User: The target is a WD40 repeat domain-containing protein from Pseudomonadota.

Target sequence: AYSPSGDRLVSAAEDGTARVWDSANGTELLVLEHPGDPETVDWSPCGRFIASGCDDSRLRLWDADTGREIASHLSGGAVRFVG

Starting antibody Fv, numbered sequentially along each chain: VH: EVQLVESGGGLVQPGGSLRLSCAASGFTFSNSRMNWVRQAPGKGLEWVGEIMTSIGGGTTHYAESVKGRFTISRDDSKNSLYLQMNSLKTEDTAVYYCARSEYRQDDDTVPGGGTGPWGQGTTVTVSS VL: DIVMTQTPLSLSVTPGQPASISCKSSQSLQYAGIFTLLNWVLQKPGQSPQRLIYEASNRFSGVPDRFSGSGSGTDFTLKISRVEAEDVGVYYCMQLLDLSTFGQGTKLEIK

This is the structural model for those sequences.
Amino acid sequence: AYSPSGDRLVSAAEDGTARVWDSANGTELLVLEHPGDPETVDWSPCGRFIASGCDDSRLRLWDADTGREIASHLSGGAVRFVG
Amino acid sequence: EVQLVESGGGLVQPGGSLRLSCAASGFTFSNSRMNWVRQAPGKGLEWVGEIMTSIGGGTTHYAESVKGRFTISRDDSKNSLYLQMNSLKTEDTAVYYCARSEYRQDDDTVPGGGTGPWGQGTTVTVSS
Amino acid sequence: DIVMTQTPLSLSVTPGQPASISCKSSQSLQYAGIFTLLNWVLQKPGQSPQRLIYEASNRFSGVPDRFSGSGSGTDFTLKISRVEAEDVGVYYCMQLLDLSTFGQGTKLEIK
């Protein structure tokens, strides 16, 4: 998924990571490590945060600038809306 | 310990320009998203804008009230944040704070610490 | 812009009594269905602002247990279970979902 400004791209991979890329040159900018495989990723409205859904049943909130995990919550009915 | 020290405030006439600086220490400045927040005399806090790290492309965002007139920049080699203020208006009169963006308790090594993510502020007065 | 509205704007409390401050946003602050992008900040008299609560309900390190936050969607509350003299100041809610916006502030005084 492209960031709101279009300058970055986030992707989910089966290697336990979500990765952030420079959309112009493809340079890897961040690696967001997960205990399982991230399945969904998305940007917040101004690009400040990334949300990820992982097969370990947790939703995670990430600082899109530092790659630091800010929060996580166990998924339930609410996970079905991540996207 | 985290310290943020603002400077460069002063008296300036409407239509004038002023550049504020914020010197940072006690943390990895280059890895931190930074903000400016202001407070007019007797009024509440107003978010001015932010600048991301080089990973975030150095992207800036601004409150509508300052967009087009203010420019946020940073120099990671000097651990410094800047606010260039142009076309100043009397409503820009305020104490200006720099702040590190903290959206989560992430440093159990700073137990209730000092200035936290906010500096002490520098005063800008815009009047004739 | 997301507008943040606080009530009351001023509150006078007897020491040892509870206090409650309301914050409403013009649109939901829920992100990805579960994350609540709202913080609370305190500015004590003569001081720069300091952090209190993140994600609506989590205290920052060093913030006493008597402070608690709750709410989701558009309605949020900060409670102080037993107000102490050191709690005087102006309390702000702040949305982080799209840019950032503070509420007007609630001035807490001891009577």

Advisor: Every structure and outcome here is a computer prediction, with nothing measured in a lab.

User: The first trial is VH M52Y + VH V110P + VL I34V. What happens?

Advisor: It is a predicted gain and becomes the baseline. VH Y52 rests against target D65 as methionine did, VL V34 still meets target L59 and H73, and VH position 110 has no lasting contact either way. VH T59 loses its hydrogen bond to target D7. These contacts don't explain the gain or single out a mutation.

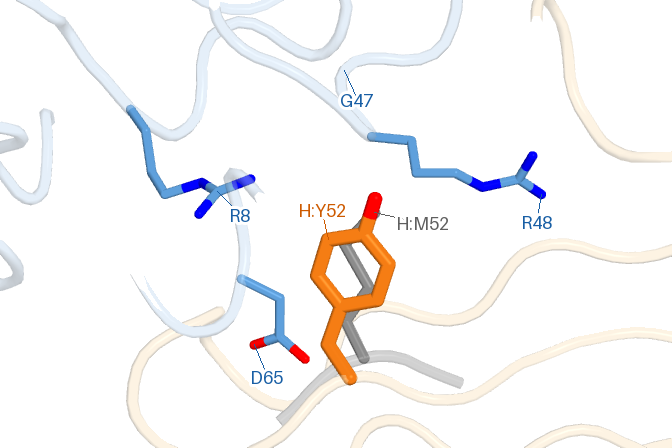
VH M52Y near target R8, G47, R48 and D65, with the old side chain gray, the new one orange and target residues blue. Throughout, dashed lines are the polar contacts of just the one model drawn; the text follows the consensus of the predictions, so the two can differ.

User: What about VL Y31R?

Advisor: This is predicted to bind worse, so the baseline stands. Tyrosine lies against target W43, S44, A51 and L61 and hydrogen-bonds to the nearby backbone. Arginine adds a salt bridge to target D42 but gives up the packing against W43 and the bonds to S44 and A51. A flexible, charged side chain probably fills this site less well than a ring.

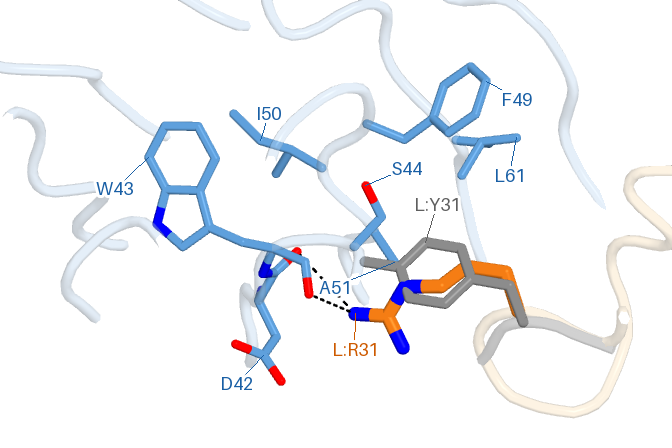
VL Y31R among target D42, W43, S44, A51 and L61.

User: And VH E50Q + VL L97F + VL L99P?

Advisor: The result is a predicted loss, and none is kept. Neutral VH Q50 cannot keep glutamate's salt bridge to target R48, and VL P99 loses leucine's backbone hydrogen bond to the same arginine. VL position 97 shifts from target P45 to C46. A looser hold on target R48 is a plausible cause.

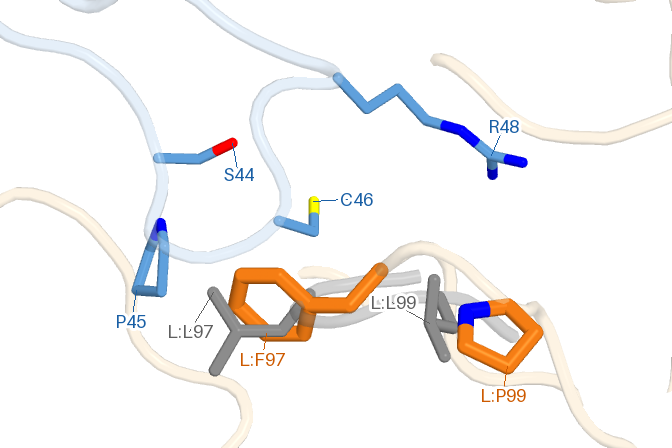
VL L97F + VL L99P beside target S44, P45, C46 and R48.

User: How does VH E50L + VH Y52F + VH G56A fare?

Advisor: It is predicted to bind worse and is dropped. VH L50 forfeits the salt bridge to target R48, while VH F52 moves from target D65 to G47 and R48. VH A56 touches target R8, but the backbone hydrogen bonds from VH positions 53 and 56 to target D65 disappear. The new packing seems a poor exchange for these polar links.

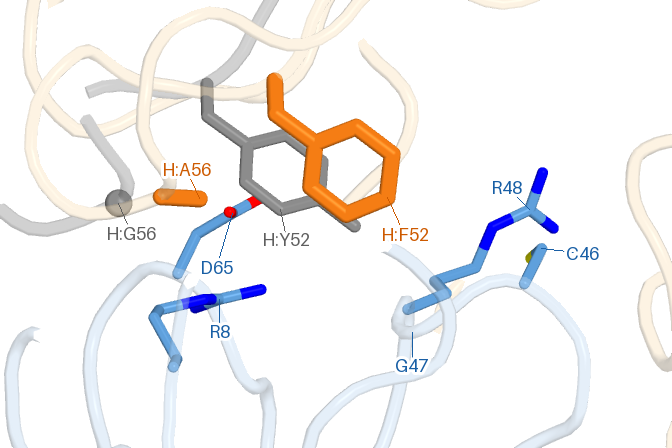
VH Y52F + VH G56A with target R8, G47, R48 and D65.

User: What does VL Y31F do?

Advisor: It brings a predicted gain and joins the baseline. Removing the hydroxyl ends the hydrogen bonds to the target backbone, yet the ring stays against target W43, S44, A51 and L61 and now reaches F49 and I50. This largely hydrophobic site appears to reward a snug nonpolar ring more than those bonds.

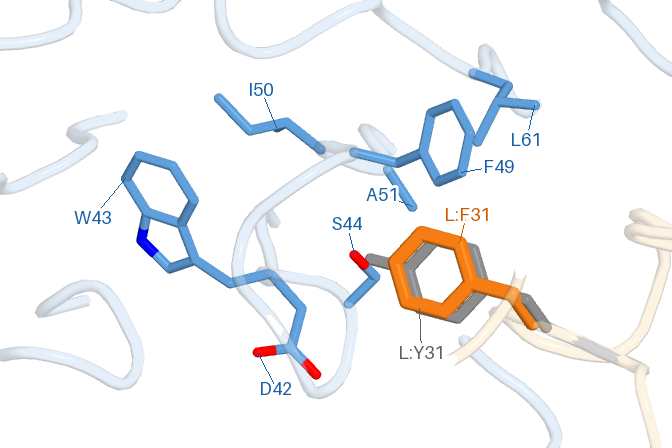
VL Y31F among target W43, S44, F49, I50, A51 and L61.

User: What comes of VH I55T + VL F35T + VL S100R?

Advisor: A large predicted loss leaves the baseline as it was. Beforehand, VH I55 touches target L29 and L30, VL F35 covers target L59 to L61 and A71 to H73, and VL S100 hydrogen-bonds to target R48. The mutant cannot be placed reliably, so its contacts are unknown. Shrinking hydrophobic side chains could hurt, as could putting positive charge beside target R48.

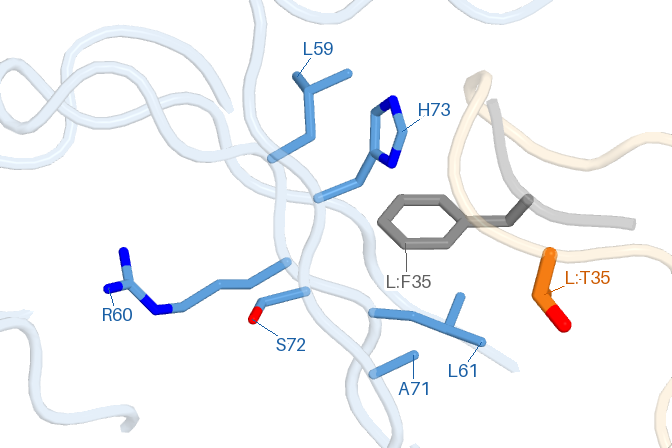
VL F35T with target L59, R60, L61, A71, S72 and H73.

User: How about VH Y52L?

Advisor: Predicted binding is about the same, and tyrosine stays. Leucine leans on target D65 just as tyrosine does, suggesting that this contact needs neither a ring nor a hydroxyl.

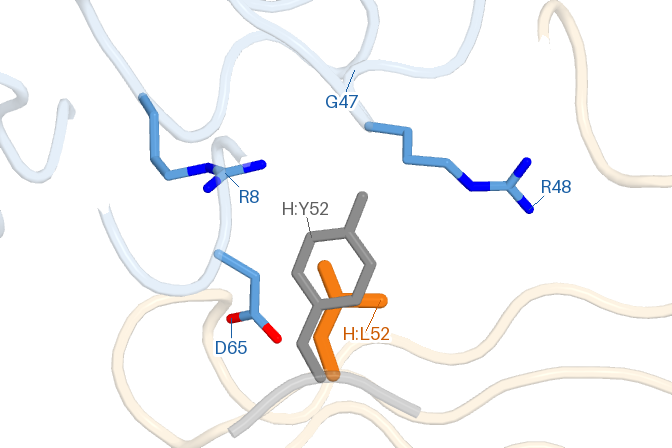
VH Y52L near target R8, G47, R48 and D65.

User: And VL S100L?

Advisor: There is no clear predicted change, so serine remains. Leucine loses serine's hydrogen bond to target R48 and only grazes that residue. This particular bond looks dispensable, perhaps because the arginine has other partners.

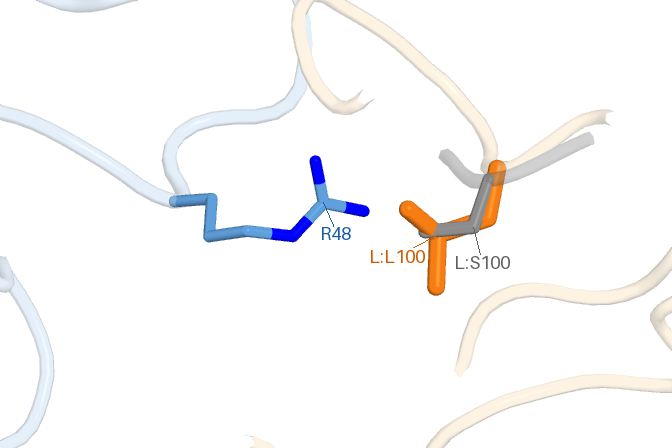
VL S100L beside target R48.

User: What happens with VH Y52L + VL L96Y + VL D98G?

Advisor: Together they give a predicted loss and are set aside. VH L52 still meets target D65. VL Y96 keeps contact with target F49 but loses the backbone hydrogen bond to R48, and VL G98 comes away from target P45. VH R33 and VH Y103 also lose contacts with target R48, and VH R104 with target E69. Since VH Y52L alone is neutral, suspicion falls on the VL mutations or the combination.

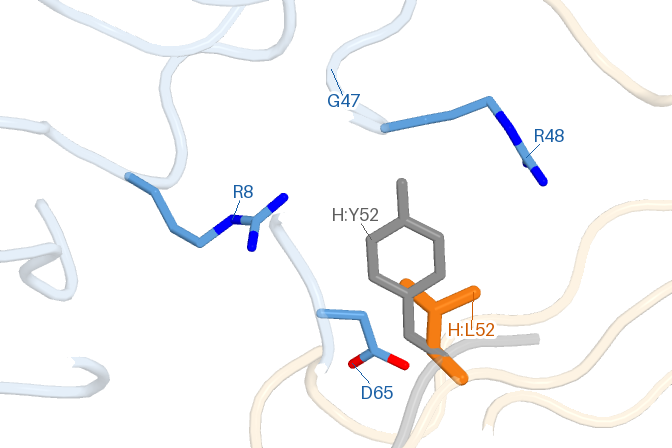
VH Y52L with target R8, G47, R48 and D65.

User: What about VH Y103D + VL F31Y?

Advisor: The pair is predicted to bind worse and is not adopted. VH Y103 lies against target R48, F49 and I70, whereas aspartate merely brushes R68, and the salt bridge from VH D106 to target R68 goes too. VL Y31 regains its hydrogen bonds but loses target F49 and I50. That reverses an earlier gain and probably contributes, leaving the share of VH Y103D uncertain.

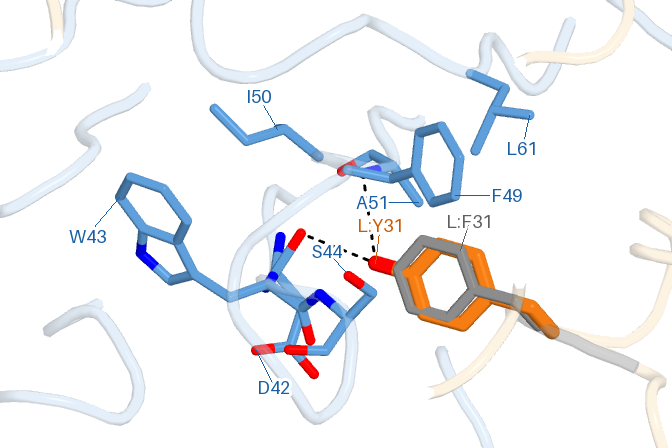
VL F31Y among target D42, W43, S44, F49, I50 and A51.

User: How does VH G57R + VH G113Y turn out?

Advisor: It is predicted to bind better, and both enter the baseline. Neither glycine has a lasting target contact. Now VH R57 forms a salt bridge with target D22, and VH Y113 settles against the hydrophobic target residues F49 and I70. VH I55 also picks up target T66, while some contacts with target R48 and E69 lapse. The added charge pairing and packing likely outweigh those losses, though neither mutation is tested alone.

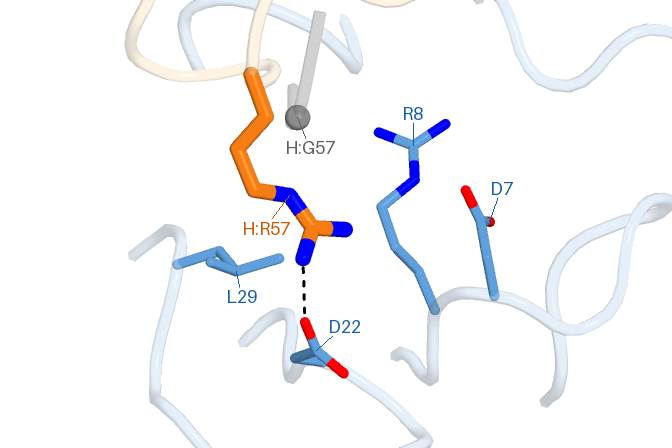
VH G57R near target D7, R8, D22 and L29.

User: And VH R33M + VH Y103F + VL D98E?

Advisor: The predicted loss is large, so the baseline holds. VH R33 lies against target R48 despite their like charges and forms a salt bridge with target D63; methionine does neither. VH position 103 moves from target R68 to D63, VL E98 keeps the contact with target P45, and VH Y113 loses target I70. The missing salt bridge is a likely contributor, but this trial doesn't isolate it.

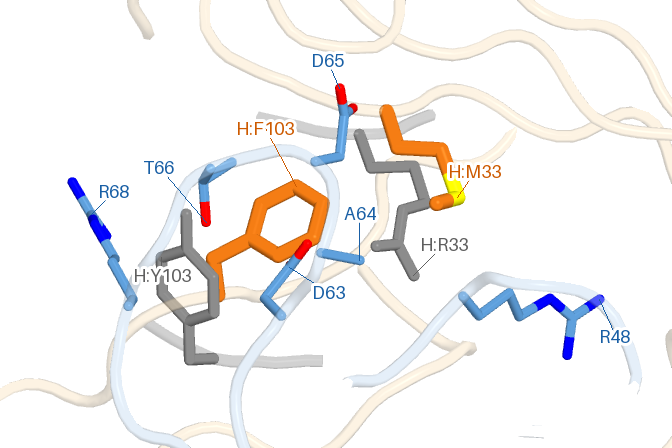
VH R33M + VH Y103F with target R48, D63, D65 and R68.

User: What does VL L97Y do?

Advisor: It leaves predicted binding essentially level and is not carried forward. Both side chains rest on target P45, and the larger ring finds no new partner.

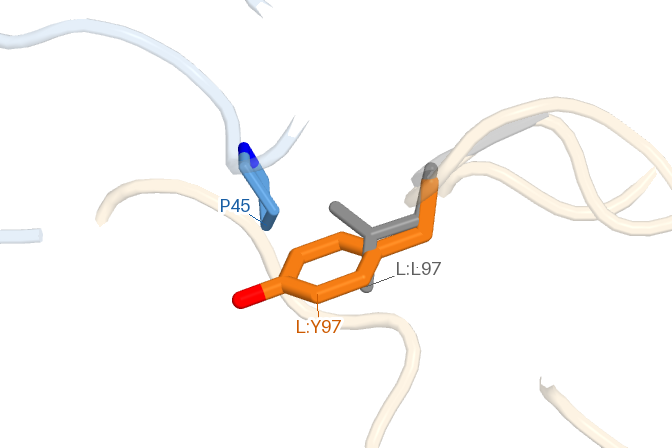
VL L97Y beside target P45.

User: What about VL L96Y alone?

Advisor: It is predicted to bind about as well as the baseline, which keeps leucine. The backbone hydrogen bond to target R48 survives, tyrosine adds contact with target F49, and VH P111 reaches target I70, without evident benefit. The earlier loss involving this mutation may therefore reflect VL D98G or the combination, although the baseline has since changed.

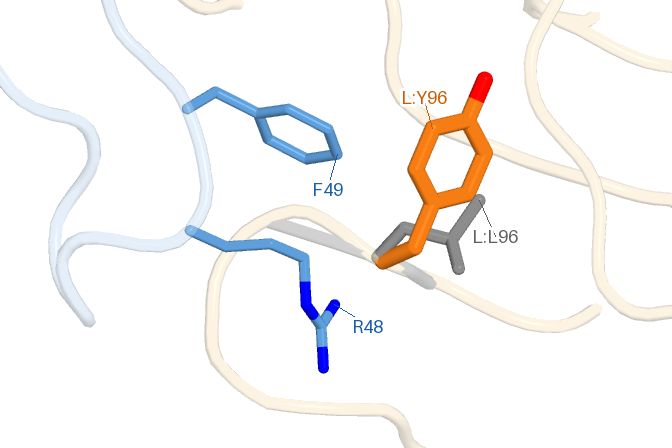
VL L96Y near target R48 and F49.

User: And VL L29V?

Advisor: The prediction hardly moves, and leucine is retained. Neither residue makes a persistent target contact, which fits a neutral result.

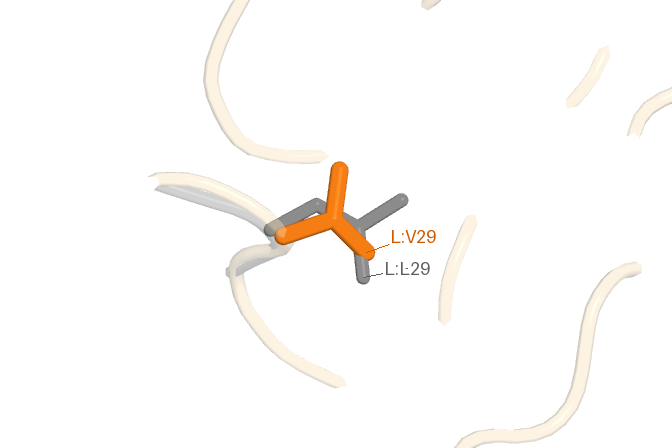
VL L29V, with no target residue near enough to show.

User: Which design is best overall?

Advisor: The best carries VH M52Y + VH G57R + VH V110P + VH G113Y + VL Y31F + VL I34V. It is predicted to bind far better than the start, with moderate confidence in the modelled interface.

Its sequence: VH: EVQLVESGGGLVQPGGSLRLSCAASGFTFSNSRMNWVRQAPGKGLEWVGEIYTSIGRGTTHYAESVKGRFTISRDDSKNSLYLQMNSLKTEDTAVYYCARSEYRQDDDTPPGYGTGPWGQGTTVTVSS VL: DIVMTQTPLSLSVTPGQPASISCKSSQSLQFAGVFTLLNWVLQKPGQSPQRLIYEASNRFSGVPDRFSGSGSGTDFTLKISRVEAEDVGVYYCMQLLDLSTFGQGTKLEIK

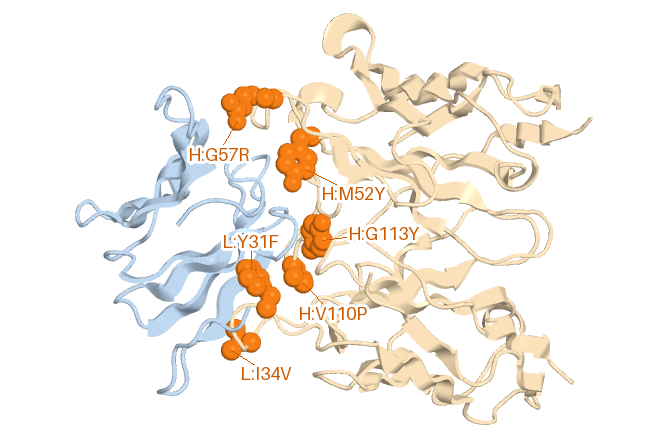
The whole final complex, with the target pale blue, the binder pale orange and side chains that differ from the start as orange spheres.

User: What does this target want from a binder?

Advisor: The predictions favor hydrophobic packing flanked by matched charges. The clearest preference is at VL position 31, where phenylalanine against target W43, F49, I50 and L61 beats tyrosine, and tyrosine beats arginine.

Other preferences are inferred from grouped mutations. They point to a large hydrophobic side chain like VL F35 across the target strands bearing L61 and H73, and to VH Y113 on target F49 and I70 together with VH R57 opposite target D22. They also favor acidic VH E50 for target R48, basic VH R33 for target D63, and intact backbone hydrogen bonds from VH T53 and VH G56 to target D65 and from VL L96 and VL L99 to target R48.

VH position 52 and VL positions 29, 96, 97 and 100 tolerate the single mutations tried. The predictions argue against polar groups at VL position 31, and against combinations that shrink hydrophobic contacts, disturb those backbone bonds or remove the charge at VH position 33 or 50.